Scientist: How does an antibody grip a surface that mixes exposed tryptophan, loop backbone and charges of both signs? That is the problem posed by this SCP2 domain-containing protein from Planctomycetota.

The target is: MDVRFANPDQVSLLSHIFASILRRGLADAGVARKVAGLGRIGVEMAGMSITADFGDSSVTLSPGRESCRAWVGGGMADLLEVCLRGAVVRPWLEGRVAWGGNPFALLKLLAVLAAARK

The starting antibody Fv is: VH: EVQLQQSGAELVRPGALVKLSCKASGFSLLRKVLHWVKQRPEQGLEWIGRIAIRTGDTIYDPKFQGKASITADTSSNTAYLQLSSLTSEDTAVYYCARPNPGIGFIGFDYWGQGTSVTVSS VL: DIQMTQSPASLSVSVGETVTITCRASENIYDNLAWYQQKQGKSPQLLVYAARNIADGVPSRFSGSGSGTQYSLKINSLQSEDFGNYYCQHRYNPFSLTFGGGTKLEIK

This is the structural model for those sequences.
């Protein structure tokens, strides 16, 4: 699955980091199949926002807060801890990570992140 | 068991400042996000903004930027809404509300009783 | 930003009738929509979340439907306690949201 930028001339450092993580996770064909056609997932980190729009064969990253199927937000350190450790329950219970929308869509995103850790 | 208790009615003059409170009982605000909503007489609901209690991070609707300031005191389990430079347009009932915990869906399942603010010349 | 258009603005109906209130979004909102009832002098009460899930304690005569950009709240066999104001609500993300303009339901 190909990772693209909606505006390649204006790509934040956060977007580059997230794209790198997605590319690693989406190298797993089974995981890529799970998120194909998932639609828009929002990520908010330290007041910065990214929308990941999962299509059939590519995911497009754009800046901003768009209407999404699901979203996750928190501090940079807290979201990176989720990505690196794979444990989301404790940060959520402690209020360090917020989420909303469709929980099954977020579980599919977590599968991509889990595959990226390999 | 879960309850949001708001401060009493306010009668204030134009240009003044008012600070409203919302105290949680039956749960801790520490791990929660608390929202504030405005309702003018005979009008609909307007979202003001919210605070993530643990971090103090705030987000406001652009219409309330510079008008509203949301804060919290975790030791007293209380959130605050401060309104500055009051005008007649600020005459309203102000609610605090909590989103449904656990699954992060849209709705607010607990609302305070509301605080009436009247700005009169 | 997402614009939410709620209609009708007001409705005068009799007990026992069926009522439908609509909320239209300017773009797809992925079922991230809630409905509230607000009775005179009271705070809002959640009726429906995620477009169609009925909140605990809400009578079964209330139902939510719709997808994409158009959503509806339906009240079958209206009761006298159902009069008041009804609002839809959408969230952009976990941190921001918008309400519809409201519908005043009056008993004829």
């Amino acid at each position: 699955m190909d990772v693209r930028f909606a505006n390649p001339d204006q790509v934040s450092l956060l977007s580059h980091i997230f794209a790198s993580i997605l590319r690693r996770g989406l190298a797993d064909a089974g995981v890529a199949r799970k998120v194909a056609g998932l639609g828009r997932i929002g990520v908010e980190m330290a007041g910065m926002s990214i929308t990941a729009d999962f299509g059939d064969s590519s995911v497009t990253l754009s800046p901003g807060r768009e209407s999404c199927r699901a979203w996750v937000g928190g501090g940079m350190a807290d979201l990176l801890e989720v990505c690196l450790r794979g444990a989301v329950v404790r940060p959520w219970l402690e209020g360090r990570v917020a989420w909303g929308g469709n929980p099954f869509a977020l579980l599919k995103l977590l599968a991509v992140l889990a595959a990226a850790r390999k | 068991e879960v309850q949001l208790q708001q401060s009493g009615a306010e009668l204030v003059r134009p240009g003044a400042l008012v600070k409203l409170s919302c105290k949680a009982s039956g749960f801790s605000l520490l791990r929660k996000v608390l929202h504030w909503v405005k309702q003018r007489p005979e009008q609909g609901l307007e979202w003001i903004g919210r605070i993530a209690i643990r971090t103090g991070d705030t987000i406001y609707d652009p219409k309330f930027q510079g008008k509203a300031s949301i804060t919290a005191d975790t030791s007293s389990n209380t959130a605050y809404l401060q309104l500055s430079s009051l005008t007649s347009e600020d005459t309203a009932v102000y609610y605090c509300a909590r989103p449904n915990p656990g699954i992060g869906f849209i709705g607010f399942d607990y609302w305070g009783q509301g605080t009436s603010v009247t700005v009169s010349s | 930003d997402i614009q939410m258009t709620q209609s009708p603005a007001s409705l005068s109906v009799s007990v026992g009738e069926t009522v439908t209130i609509t909320c239209r979004a300017s773009e797809n909102i992925y079922d991230n929509l809630a409905w509230y009832q607000q009775k005179q002098g009271k705070s809002p009460q959640l009726l429906v979340y995620a477009a169609r899930n009925i909140a605990d304690g809400v009578p079964s005569r209330f139902s939510g439907s719709g997808s994409g950009t158009q959503y509806s709240l339906k009240i079958n066999s209206l009761q006298s306690e159902d009069f008041g104001n009804y609002y839809c609500q959408h969230r952009y993300n976990p941190f921001s949201l918008t309400f519809g303009g409201g519908t005043k339901l009056e008993i004829k």

Colleague: We can follow it one round of mutation at a time. Every structure and binding outcome here is a computer prediction, not a measurement. H: and L: mark the antibody's heavy and light chains, target residues have no prefix, and numbering runs sequentially along each chain. The parent sequence is the best design so far.

Scientist: What does L:Y30→R do in CDR-L1?

Colleague: It is predicted to destabilize the complex severely. The tyrosine lies against the target loop at S67, C68 and R69, while the arginine variant has no reliable placement. Losing the ring and bringing a positive charge near R69 may both contribute.

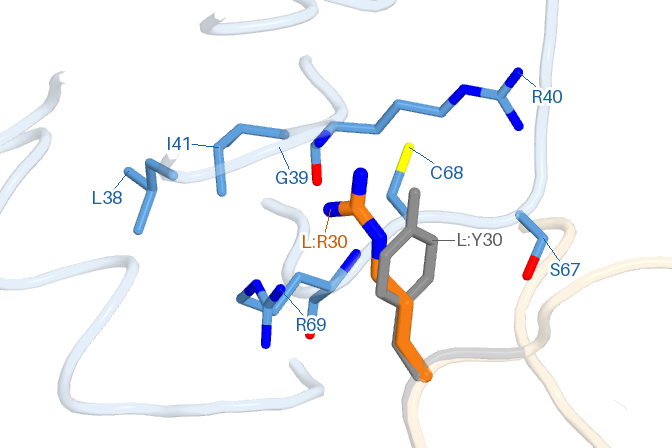
L:Y30→R overlaid on the parent's pose near S67, C68 and R69, with the old side chain gray, the new one orange and target residues blue. These views use one predicted model apiece and draw its polar contacts as dashes; the discussion ignores those that don't recur across predictions.

Scientist: What about H:I106→L in CDR-H3 together with L:R91→P in CDR-L3?

Colleague: That pair is expected to hurt. Both original side chains rest on W71, and the variant's binding geometry is uncertain. Leucine branches differently, and proline removes a long side chain while constraining the backbone, so either could spoil the fit around the indole.

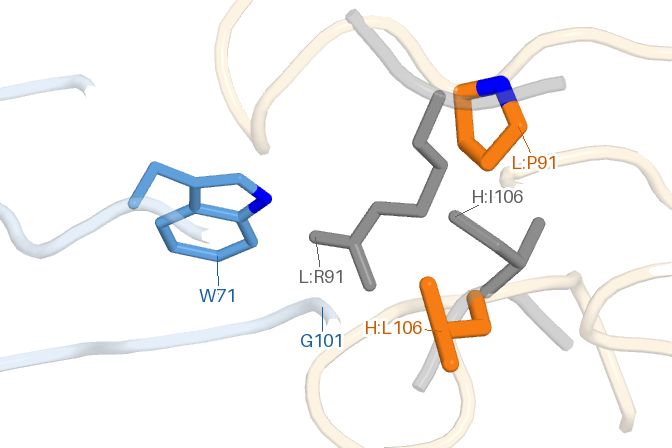
H:I106→L and L:R91→P, with W71 and G101.

Scientist: And L:Y92→T in CDR-L3?

Colleague: Predicted binding is essentially unchanged, so the parent sequence stays. The tyrosine only grazes the target, whereas threonine sits against S67 and its backbone hydrogen-bonds to that of C68. L:P94 also reaches E44, but H:I106 and L:N93 lose contact with W71, which may cancel the gains.

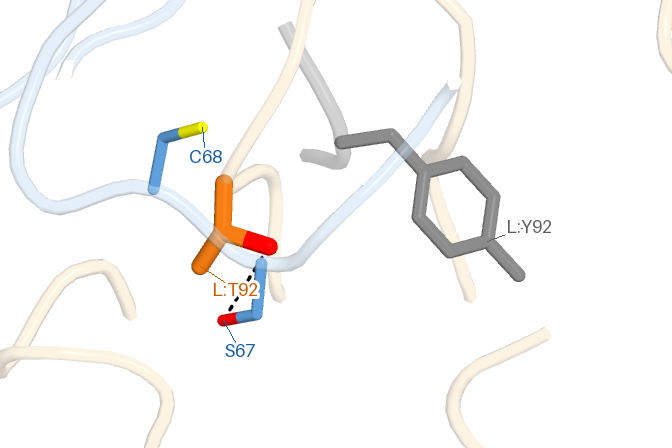
L:Y92→T beside S67 and C68.

Scientist: How does L:Y30→L fare?

Colleague: The calculation strongly disfavors it. The ring's contacts with S67 through R69 give way to no dependable arrangement. Leucine is uncharged, so charge alone cannot explain this position's sensitivity. The loop seems to need a broad, flat partner.

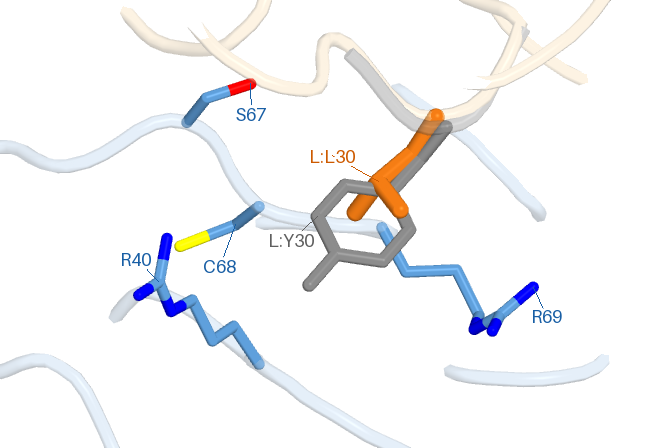
L:Y30→L superimposed on the parent's pose, with R40, S67, C68 and R69.

Scientist: Suppose H:G102→Y in CDR-H3 comes with L:P94→Q in CDR-L3?

Colleague: The calculation is about neutral, and neither is kept. The glycine brushes W92 and W99, and tyrosine finds no lasting contact despite its size. Glutamine preserves proline's contact with W71 and adds packing and a hydrogen bond with E44. That bond may only repay the cost of taking polar groups out of water.

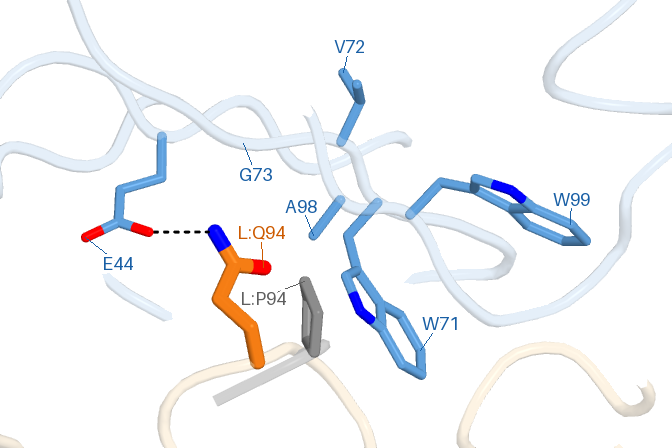
L:P94→Q with E44, W71 and neighboring target residues.

Scientist: What happens with L:Y92→M?

Colleague: Predicted binding is sharply reduced. The tyrosine only skims E66, S67, C68 and W71, yet the methionine variant cannot be placed with confidence. Since threonine is tolerated here, the contacts don't explain the loss.

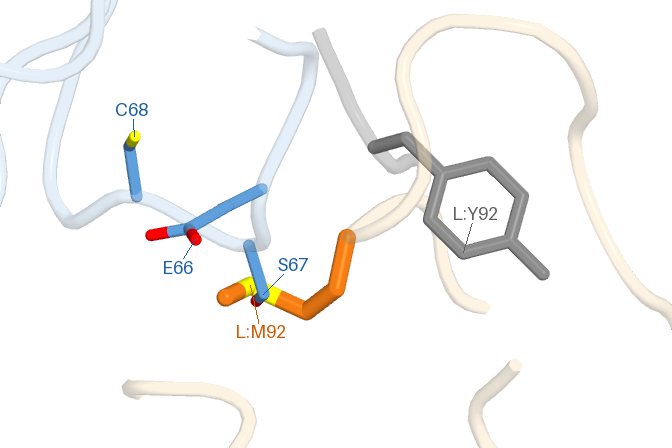
L:Y92→M laid over the parent's pose beside E66, S67 and C68.

Scientist: How about L:Y30→W in CDR-L1 plus L:F95→Y in CDR-L3?

Colleague: Together they are expected to make little difference, so the parent sequence stands. Tryptophan still covers C68 and R69, trading S67 for G39, which fits the idea that an aromatic face matters there. L:Y95 keeps phenylalanine's contact with E44 and exchanges G73 for R65, while H:I106 slips off W71.

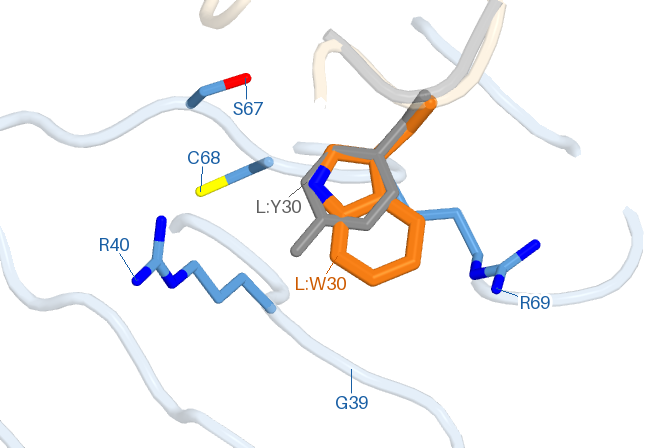
L:Y30→W with G39, R40, S67, C68 and R69.

Scientist: What does H:T55→R do in CDR-H2?

Colleague: It is predicted to stabilize the complex, and it enters the parent sequence. Threonine has no consistent target contact, while arginine reaches G74, where the lack of a side chain leaves the strand accessible. Elsewhere, L:P94 gains E44, H:R54 stops resting on R96, and L:N93 leaves W71. Arginine's length plausibly supplies the benefit, though several contacts shift together.

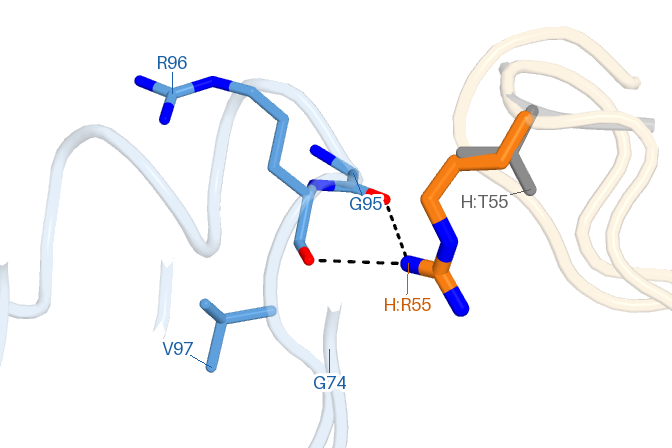
H:T55→R near G74, G95, R96 and V97.

Scientist: On that parent, what comes of L:Y30→K?

Colleague: It is expected to hurt badly. Tyrosine's fit along S67 through R69 is replaced by no well-defined binding mode. Like arginine and leucine, lysine lacks an aromatic ring, and its charge may be unwelcome near R40 and R69.

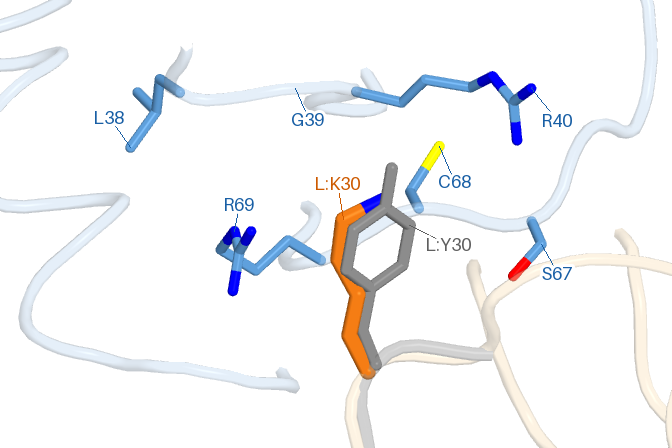
L:Y30→K overlaid on the parent's pose, with R40, S67, C68 and R69.

Scientist: And L:Y30→L combined with L:S96→A in CDR-L3?

Colleague: This round leaves predicted binding greatly reduced. In the parent, the tyrosine covers the target loop and the serine hardly meets R65; the variant has no trustworthy orientation. Leucine alone is very damaging in the earlier parent, so it is the likely cause, and alanine offers no evident rescue.

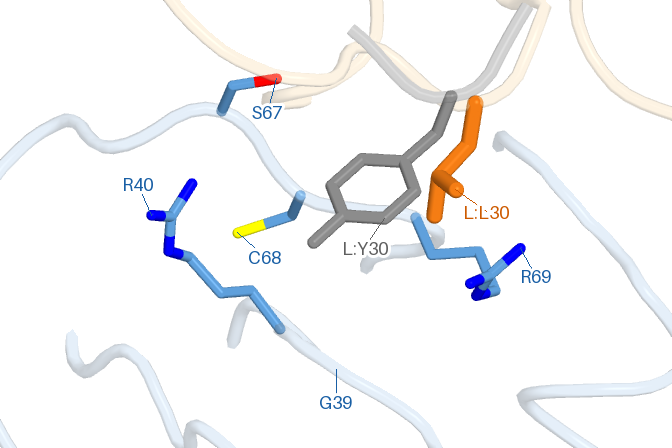
L:Y30→L superimposed on the parent's pose near G39, R40 and S67 through R69.

Scientist: What about pairing L:Y92→T with L:P94→I in CDR-L3?

Colleague: The calculation favors the pair, and both are carried forward. L:Y92 touches S67 in this parent. Threonine keeps that contact, adds E66 and forms a main-chain hydrogen bond with the backbone of C68, although L:H90 loses its hydrogen bond to S67. Isoleucine meets E44 and W71, just as proline does.

Scientist: Can the credit be divided?

Colleague: Not cleanly. Threonine alone is neutral in an earlier parent, and isoleucine is not tried alone. Perhaps the smaller threonine lets the backbones approach while isoleucine offers the indole a better hydrophobic surface.

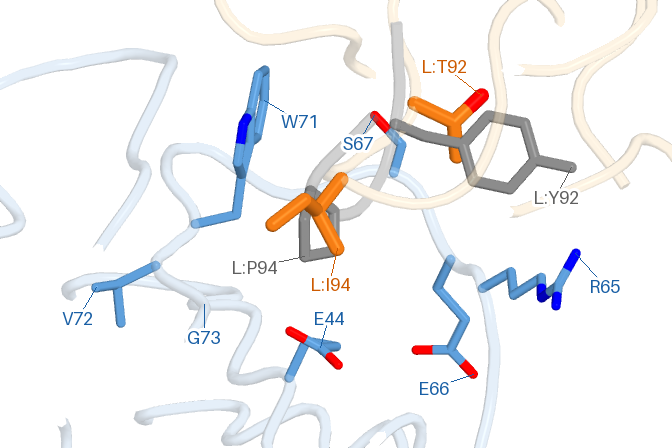
L:Y92→T and L:P94→I with E44, E66, S67 and W71.

Scientist: How does L:N28→Q in CDR-L1 compare?

Colleague: Predicted binding stays about level, and the mutation is not retained. Both residues make a backbone hydrogen bond with S67, so a longer side chain apparently has little to add.

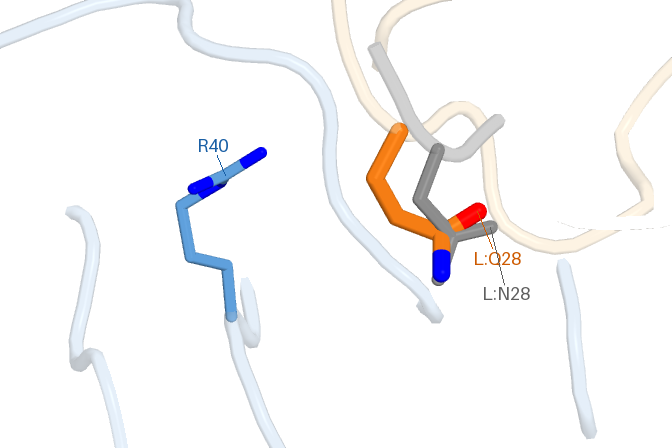
L:N28→Q shown with R40.

Scientist: And L:F95→L in CDR-L3?

Colleague: It is expected neither to help nor to hurt appreciably, so phenylalanine remains. Leucine touches the same E44, S49 and R65, suggesting that nonpolar bulk is enough here. L:E27 gains a hydrogen bond to the S67 backbone and L:I94 reaches G73, without a net advantage.

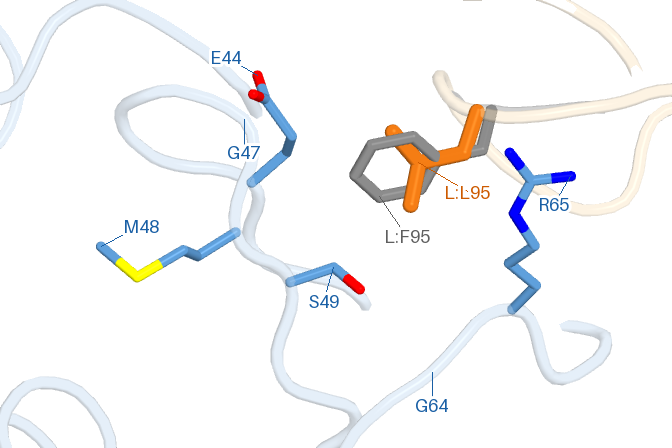
L:F95→L among E44, S49 and R65.

Scientist: What is the effect of L:I29→A in CDR-L1?

Colleague: Predicted binding is improved, and this variant becomes the parent sequence. Neither residue does more than graze S67. The changes appear elsewhere: H:R55 forms a salt bridge with E44 and H:R54 settles against G95, while L:I2 loses S67 and L:T92 loses E66. A smaller side chain might let the antibody reseat slightly, but the local contacts don't explain the gain.

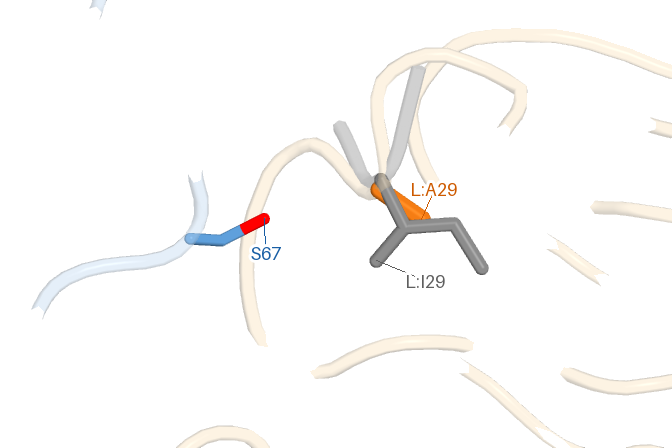
L:I29→A beside S67.

Scientist: Which design comes out best overall?

Colleague: The one carrying H:T55→R, L:I29→A, L:Y92→T and L:P94→I. Its predicted binding is greatly improved over the start, and its interface is modelled with confidence.

Its sequence is: VH: EVQLQQSGAELVRPGALVKLSCKASGFSLLRKVLHWVKQRPEQGLEWIGRIAIRRGDTIYDPKFQGKASITADTSSNTAYLQLSSLTSEDTAVYYCARPNPGIGFIGFDYWGQGTSVTVSS VL: DIQMTQSPASLSVSVGETVTITCRASENAYDNLAWYQQKQGKSPQLLVYAARNIADGVPSRFSGSGSGTQYSLKINSLQSEDFGNYYCQHRTNIFSLTFGGGTKLEIK

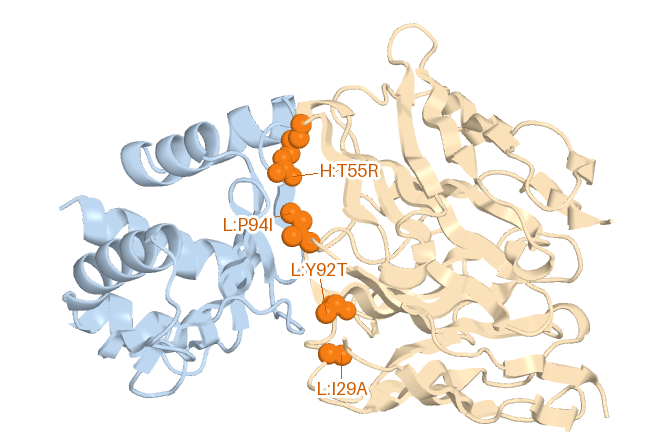
The whole final complex, with the target pale blue, the antibody pale orange and side chains that differ from the start as orange spheres.

Scientist: So what does this target want from a binder?

Colleague: The predictions favor an aromatic face at L:30 against the S67 to R69 loop: tyrosine, or tryptophan as tolerated in a paired mutation. That stretch of target also offers backbone hydrogen bonds, taken up by small polar residues. L:N32 engages C68 and R69, L:T92 pairs with C68, and L:N93 reaches R65 and E66.

Nearby, H:I106, L:R91 and L:I94 surround W71 with aliphatic surface, and L:95 accepts phenylalanine or leucine. H:F105 covers W92 and W99, while H:G104 pairs with the G101 backbone, though neither is varied here. Complementary charges complete the modelled interface, with H:R55 meeting E44 and L:E27 meeting R40. Alanine is favored over isoleucine at L:29, apparently indirectly.

The calculations argue against arginine, lysine or leucine at L:30, methionine at L:92, and the combination of H:I106→L with L:R91→P. They also suggest caution about adding contacts at the expense of the packing around W71.